Q: What surface does this minibinder cover on its target, a putative haloacid dehalogenase hydrolase from Trypanosoma?

A: It covers loops and neighbouring strands and helices, where exposed hydrophobic side chains adjoin a polar, charged region. All structures and outcomes here are predictions, untested by experiment.

Q: The target sequence is: MPQCGTEKHVSAPPSYTGPFVAVVVDLDGTILDDNHRVSDVTKATLYEVASCGVHIIIATGRPREGVAAIEQELNSYFRCNSRVPGRATSLAEVKGFHLVASNGARIYNTTGELISAESIDNSVVRAIYERVTESNINANSEDSMLVSVHQTGAWWVNNVLPEEWLRRKYGTLPEVRQNLSDFPTDGVGKICLRSFNEGTLRTFQKELDTKYEHYITTVMTSDHCLDIMPKGVSKASALRMVGEILNFEPHRDAIAFGDSLNDRDMLESVAKGCIMKNGKNELKELLPHVEVVGCNEEDGVAHKLREVFLLS

The 69-residue starting binder, our first baseline, is: MTQAEIFQKQVPEFPEKVLTLNDDELKEFFKELTEKVAKEHGFNDDETKYLDNFFTWTIIFVKYTPDDD

Predicted starting complex, target first:
Amino acid sequence: MPQCGTEKHVSAPPSYTGPFVAVVVDLDGTILDDNHRVSDVTKATLYEVASCGVHIIIATGRPREGVAAIEQELNSYFRCNSRVPGRATSLAEVKGFHLVASNGARIYNTTGELISAESIDNSVVRAIYERVTESNINANSEDSMLVSVHQTGAWWVNNVLPEEWLRRKYGTLPEVRQNLSDFPTDGVGKICLRSFNEGTLRTFQKELDTKYEHYITTVMTSDHCLDIMPKGVSKASALRMVGEILNFEPHRDAIAFGDSLNDRDMLESVAKGCIMKNGKNELKELLPHVEVVGCNEEDGVAHKLREVFLLS
Amino acid sequence: MTQAEIFQKQVPEFPEKVLTLNDDELKEFFKELTEKVAKEHGFNDDETKYLDNFFTWTIIFVKYTPDDD
């Protein structure tokens, strides 16, 4: 039977005796290059690590819809290489990866099944929409907030955006509704507020933290992006839940890679955190004890993993 | 032609301008483009604001590409 492709450069699983049973990778700025693609070196490395019996977990701020093309590419690679003639299917069988999407609000298993969903209280979502609407009425464009909402099964934005850039970065388009009154309030895992004006976002963050402290967690992921999740939801909390499901402890058993402030708690809480060379200076300053690895454009994750897992 | 189609037709000129101009120059470029397009298509104030937001948020996507992670 012909294979999906050629059996190129797939080596036998190496001897690995280290402590890590899970590898956690962010997407943008981490395993994706600046063209939003996963390199062949990175795909091969993730497959080889998985062949050692190690869990692969992707942890991203993206909605599930914005990961679909990457999921298909990785799953196709894993499936093709798992069918190498003569390869045993015992301990080294690669089943894919778990996906932590929307900063932890959604978790999908290796077959793409949704296994965890945390949502912001519907009345709090509605109140945030109303407050943003009020703020935007009289704001100029620099102060206006673009709203991006991650619902189970849908991604919504309140303005037309450059479609060619969205397709290139995410492989899909969100639903567009100009009026937040037309946005759904049920099943909302994340609200992202973007503005050119950092001060506007930080002022709004303070207002939200004061009024909704028991309902939401907020993070300024960058100077231009305020992420809002259900209380206690983060990449770190989702990774702990994956660990419970897969029977490992992140603080003992995981190595993790990231580049942005929404990665901070996760990188600090795992057995081995790694910050990308291209990562935010603020993140490096907050976690000065965390190792800085190579940049995303130069396969920094793959090179570190090949060192750690003793791959050729 | 829909409003969205009008907006998307402006996109092919953006990448080089966004990558080569400083923020003040870029804001002036988009201000002039907004005024031109709004006049050509008879946009009201709300439609003009929506177009201006489109350009402003394009800057965020291109220059300040924080991940949605």
């Amino acid at each position: 039977m012909p294979q999906c492709g050629t059996e190129k450069h797939v080596s036998a699983p190496p001897s690995y005796t280290g402590p890590f049973v899970a590898v956690v990778v962010d997407l943008d700025g981490t395993i994706l290059d600046d063209n939003h693609r996963v390199s062949d070196v990175t795909k091969a490395t993730l497959y080889e690590v998985a062949s050692c019996g190690v869990h692969i977990i992707i942890a991203t701020g993206r909605p599930r819809e914005g990961v679909a093309a990457i999921e298909q590419e990785l799953n196709s690679y894993f499936r093709c290489n798992s069918r190498v003639p003569g390869r045993a299917t015992s301990l080294a069988e690669v089943k894919g990866f778990h996906l932590v999407a929307s900063n932890g609000a959604r978790i999908y298993n290796t077959t793409g099944e949704l296994i965890s969903a945390e949502s912001i209280d519907n009345s709090v979502v509605r109140a945030i929409y109303e407050r943003v609407t009020e703020s935007n009425i009289n704001a100029n464009s620099e102060d206006s907030m673009l709203v991006s909402v991650h619902q189970t099964g849908a991604w919504w934005v309140n303005n037309v955006l450059p479609e060619e850039w969205l397709r290139r970065k995410y492989g899909t388009l969100p639903e567009v509704r100009q009026n937040l009154s037309d946005f759904p309030t049920d099943g909302v895992g994340k609200i992202c507020l973007r503005s050119f004006n950092e001060g506007t976002l930080r002022t709004f963050q303070k207002e939200l933290d004061t009024k909704y402290e028991h309902y939401i967690t907020t993070v300024m992921t960058s100077d231009h992006c305020l992420d809002i999740m259900p209380k206690g939801v983060s990449k770190a909390s989702a990774l702990r839940m994956v660990g419970e499901i897969l029977n490992f402890e992140p603080h003992r058993d995981a190595i993790a890679f990231g580049d942005s402030l929404n990665d901070r708690d996760m990188l600090e809480s795992v057995a081995k955190g790694c910050i990308m060379k291209n990562g935010k200076n603020e993140l490096k300053e907050l976690l000065p004890h965390v190792e800085v690895v190579g940049c995303n454009e130069e396969d920094g994750v793959a090179h570190k993993l090949r060192e750690v897992f003793l791959l050729s | 032609m829909t409003q969205a189609e009008i907006f998307q037709k402006q996109v092919p000129e953006f990448p080089e301008k966004v990558l080569t101009l400083n923020d003040d120059e870029l804001k002036e470029f988009f201000k002039e483009l907004t005024e031109k397009v709004a006049k050509e298509h008879g946009f009201n104030d709300d439609e003009t604001k929506y177009l201006d937001n489109f350009f402003t948020w394009t800057i965020i996507f291109v220059k300040y590409t924080p991940d949605d992670d």

Does W57F make a better binder?

A: Yes, it is predicted to, and it becomes the baseline. In the binder's third helix, phenylalanine touches target Ser144, Met145, Leu146 and Asn159, just as tryptophan does. Binder Phe61 and Thr65 gain contacts with target Arg194 and His224, respectively, so the smaller ring may let the helix settle better.

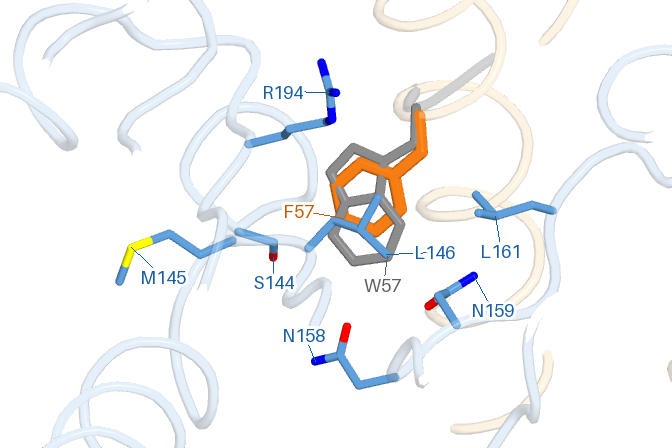
W57F near target Met145 and Leu146, with the old side chain gray, the new one orange and target residues blue. Only one of the repeated predictions is pictured each time, with dashes for its possible hydrogen bonds; the discussion ignores those that don't recur across predictions.

Q: How does N22S/F61L/D67N affect affinity?

A: It is expected to raise it, and all three changes carry forward. Binder Leu61 keeps the ring's contacts with target Leu146, Leu161, Trp165 and Arg194. In the binder's tail, Asn67 removes a negative charge near target Asp34 and Asp259 and hydrogen-bonds to the backbone of target Gly29. Binder position 22 makes no lasting contact. Reduced repulsion plausibly helps, though no change is isolated.

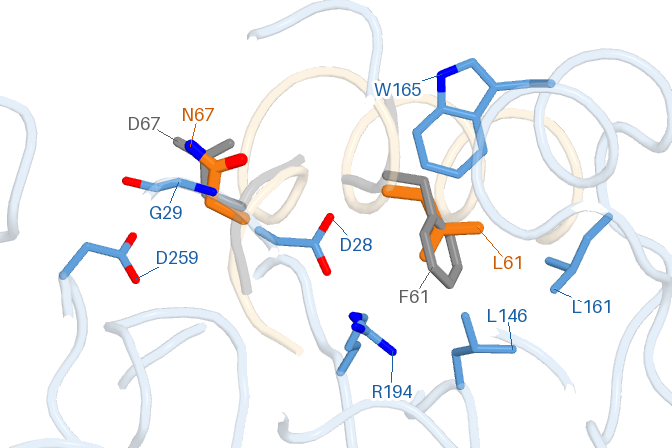
F61L/D67N with target Gly29, Leu146, Trp165 and Asp259.

Q: What is the effect of A4M/I60Q/D69K?

A: Negative, and strongly so in the prediction. Binder Asp69 forms salt bridges with target Lys169 and Arg194 and a hydrogen bond with Tyr170; lysine loses them all. Binder Met4 and Gln60 keep their predecessors' partners, making the charge reversal the likeliest cause.

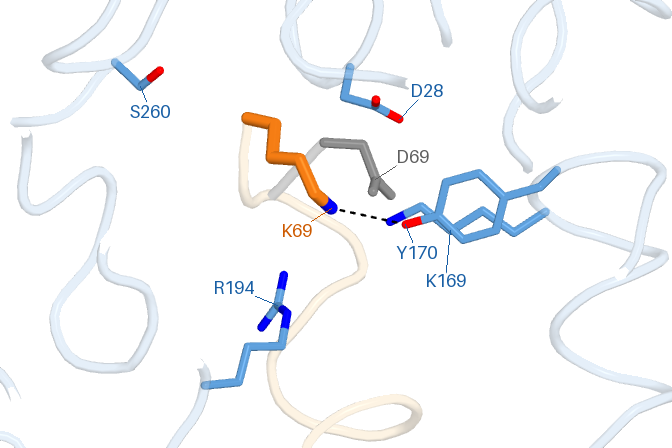
D69K, with the old binder overlaid on the new pose, near target Lys169, Tyr170 and Arg194.

Q: Should V11M/T58I keep, gain or lose binding?

A: It is expected to keep it, leaving the baseline unchanged. These positions, in the binder's first and third helices, rest against target Pro162 before and after. The added bulk finds no new partner.

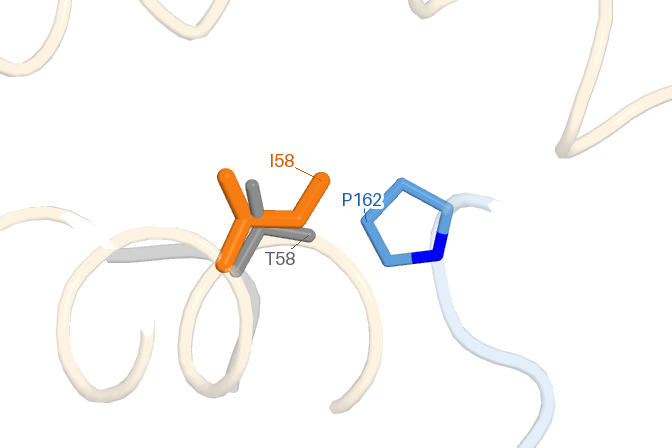
T58I beside target Pro162.

Q: Is D52Y/F54L/F57V tighter or looser than the baseline?

A: Looser, as modelled. Binder Leu54 keeps target Val160 but loses Leu161 and Pro162, while binder Val57 reaches only target Leu146. Binder Tyr52 trades a hydrogen bond to target Ser141 for packing. The smaller side chains probably cover this patch too thinly.

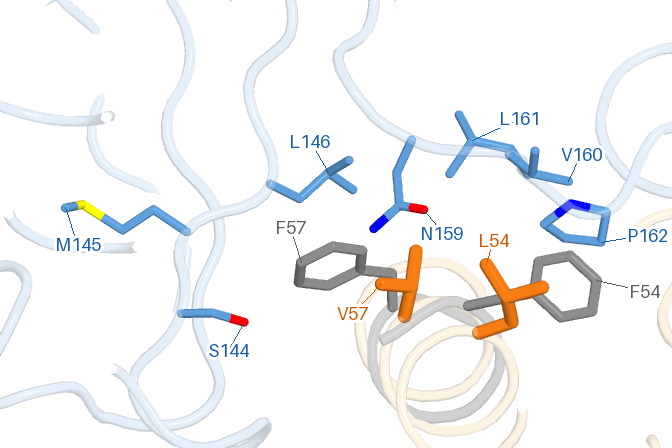
F54L/F57V with target Leu146, Val160, Leu161 and Pro162.

Q: Is Q8N/E28K/D68Q beneficial, detrimental or neutral?

A: Neutral in the prediction, so the baseline stays. Binder Asn8 preserves the hydrogen bonds to the backbones of target Leu161 and Glu163, and binder position 28 has no stable contact either way. Binder Gln68 gives up a salt bridge to target Lys280 but still lies against Thr221 and Cys225 and adds a hydrogen bond to Ser260, which may compensate.

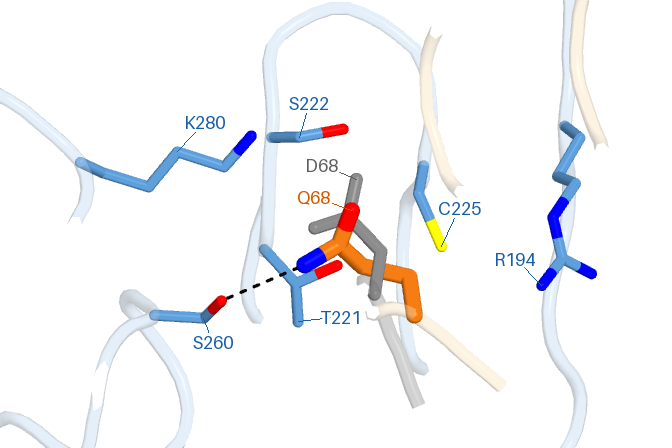
D68Q among target Thr221, Cys225, Ser260 and Lys280.

Q: Does K49M/D68K/D69N improve on the baseline?

A: No, it is a poorer binder by prediction. Binder Met49 loses lysine's hydrogen bond to the backbone of target Ala139. The tail loses its salt bridges to target Lys169, Arg194 and Lys280, with binder Lys68 only grazing target Asp34. Removing both acids probably dislodges the tail from these basic partners.

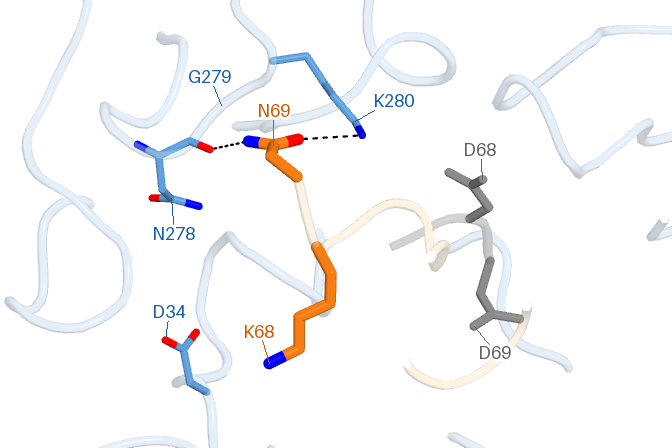
D68K/D69N, with the old binder overlaid on the new pose, near target Asp34 and Lys280.

Q: What does P15I/Y64L do to affinity?

A: It raises predicted affinity, and this variant becomes the baseline. Binder position 15 still meets target Trp165, and position 64 still meets target Phe196 and His224, so the contacts do not readily explain the gain. Replacing proline may steady the first helix, but the two contributions cannot be separated.

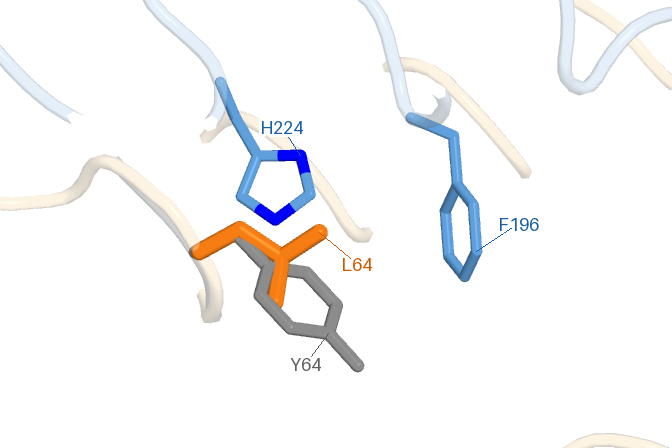
Y64L beside target Phe196 and His224.

Q: How would you sum up the effect of L61V/D69H?

A: Negative, as computed. Binder Val61 retains only target Trp165, losing Leu146, Leu161 and Arg194. Binder His69 still hydrogen-bonds to target Tyr170 but lacks aspartate's salt bridges. Either shorter reach or lost charge could be responsible.

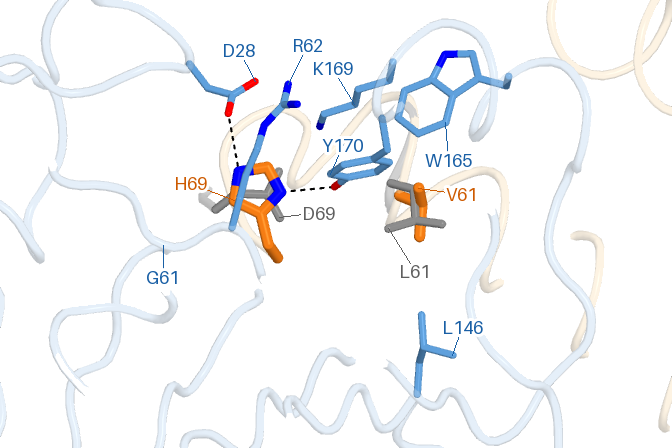
L61V/D69H with target Leu146, Trp165, Lys169 and Tyr170.

Q: Is V62F/D68S expected to keep, gain or lose binding?

A: It is expected to lose some. Binder Phe62 extends beyond target Trp165 to Leu166 and Lys169, but neighbouring binder Leu61 loses much of its packing, perhaps through crowding. Binder Ser68 keeps target Ser222 and Cys225 while losing Thr221, Ser260 and Lys280. Both changes may contribute.

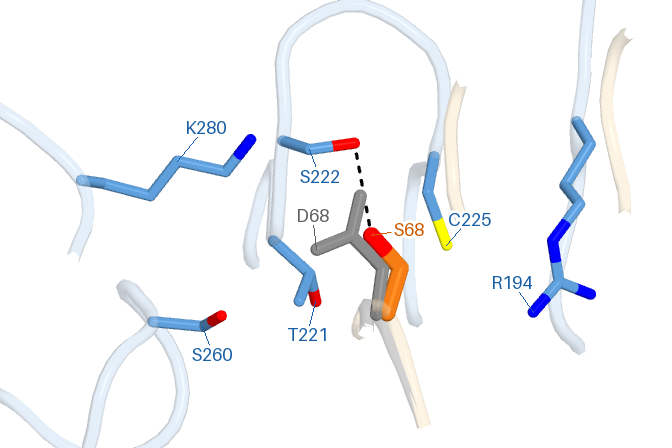
D68S among target Thr221, Ser222, Cys225 and Lys280.

Q: Does F54L/L64N bind more tightly or more loosely?

A: More loosely, according to the prediction. Binder Leu54 again loses target Leu161 and Pro162, and the polar Asn64 of the binder no longer touches target Phe196. Reduced hydrophobic contact at both sites is a plausible reason.

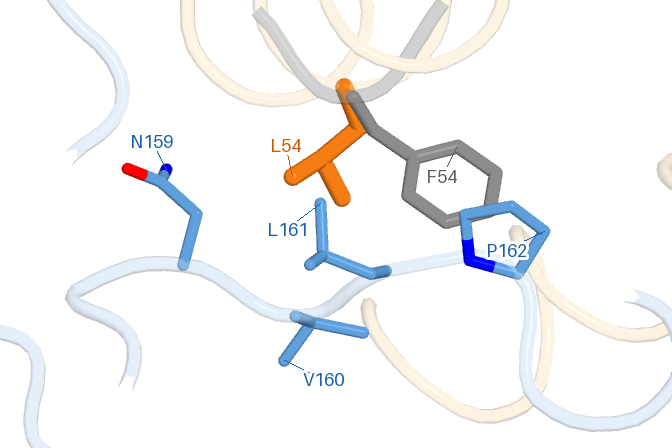
F54L beside target Val160, Leu161 and Pro162.

Q: Which label fits Q8L/L64Y/D68S: beneficial, detrimental or neutral?

A: Detrimental, by a large predicted margin. The side chain of binder Leu8 cannot make glutamine's hydrogen bonds to the target backbone, and binder Ser68 retains only target Cys225. Binder Tyr64 keeps leucine's partners. The lost polar contacts may matter most, although the return to tyrosine could also cost something.

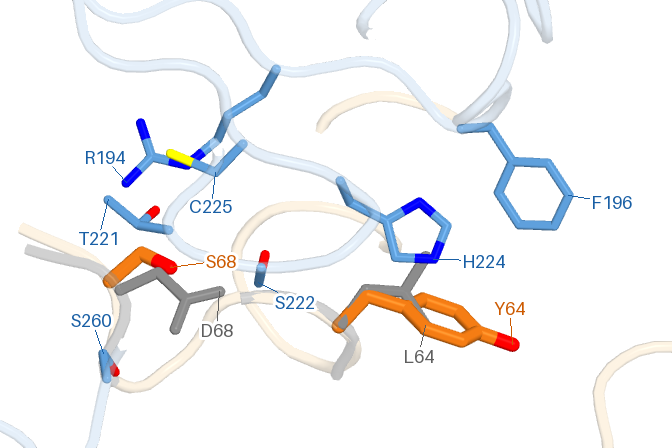
L64Y/D68S with target Phe196, Ser222, His224 and Cys225.

Q: Is the P66V variant a better binder than the baseline?

A: No, they are predicted to be on par, so proline stays. This tail position hydrogen-bonds to target Lys169 through its backbone with either residue, which may explain the tolerance.

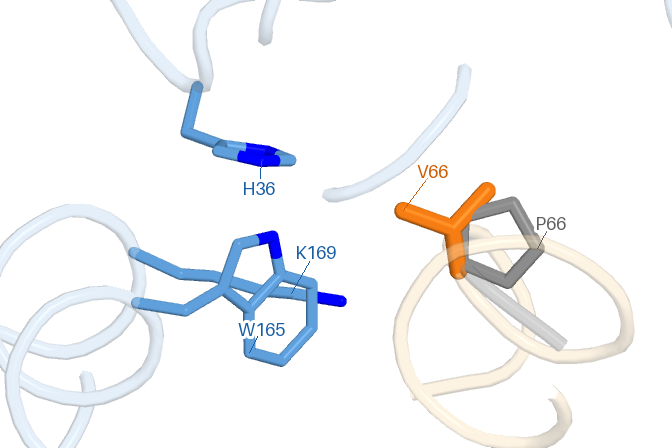
P66V near target Trp165 and Lys169.

Q: How does I59L/D68M alter affinity?

A: Modelled affinity is about the same, and the baseline stands. Binder Leu59 rests more fully on target Phe196. Binder Met68 loses aspartate's salt bridge and side-chain hydrogen bonds but keeps its backbone bond to target Arg194 and its packing against Thr221 and Cys225. As with glutamine, this suggests that charge here is dispensable when those contacts survive.

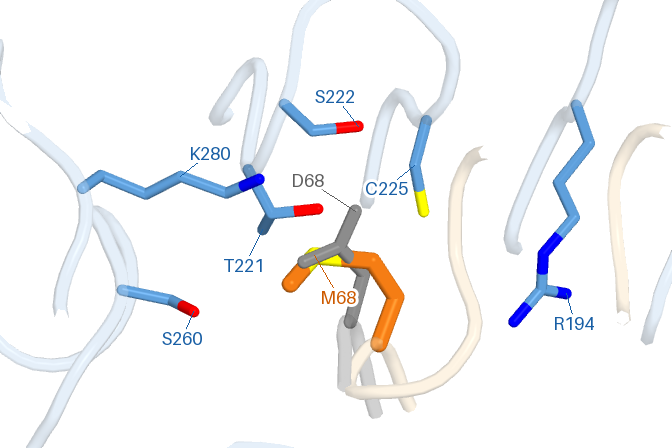
D68M among target Arg194, Thr221, Cys225 and Lys280.

Q: Which design ranks best overall?

A: The one carrying P15I/N22S/W57F/F61L/Y64L/D67N, which is predicted to bind far better than the start and has a confidently modelled interface. Its sequence is: MTQAEIFQKQVPEFIEKVLTLSDDELKEFFKELTEKVAKEHGFNDDETKYLDNFFTFTIILVKLTPNDD

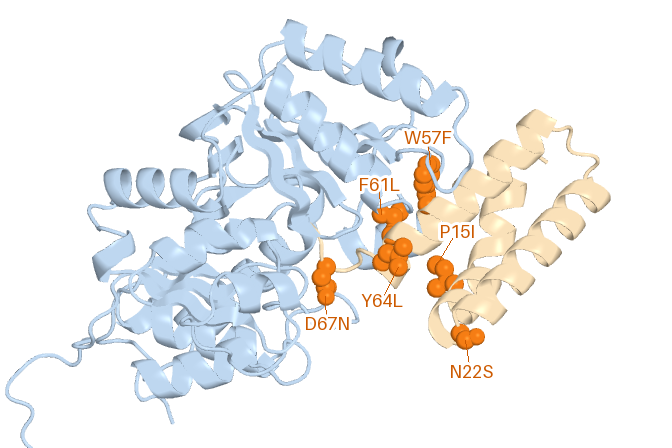
The final complex, with the target pale blue, the binder pale orange and side chains that differ from the start as orange spheres.

Q: What does this target want from a binder?

A: The predictions favor a hydrophobic face of well-matched size on the binder's third helix: Phe54 against target Val160 to Pro162, Phe57 and Leu61 around target Leu146, and Leu64 against target Phe196. Only the preference for phenylalanine over tryptophan at 57 is isolated; the others come from combined changes. On the binder's first helix, they favor an amide at 8 to bond with the target backbone and isoleucine at 15 against target Trp165.

In the binder's tail, they favor neutral Asn67 near the target's acids, Asp69 for target Lys169 and Arg194, and aspartate, glutamine or methionine at 68 to reach target Thr221 and Cys225. They disfavor variants with leucine at binder position 8 or 54, valine at 57 or 61, asparagine at 64, serine or lysine at 68, or no acid at 69.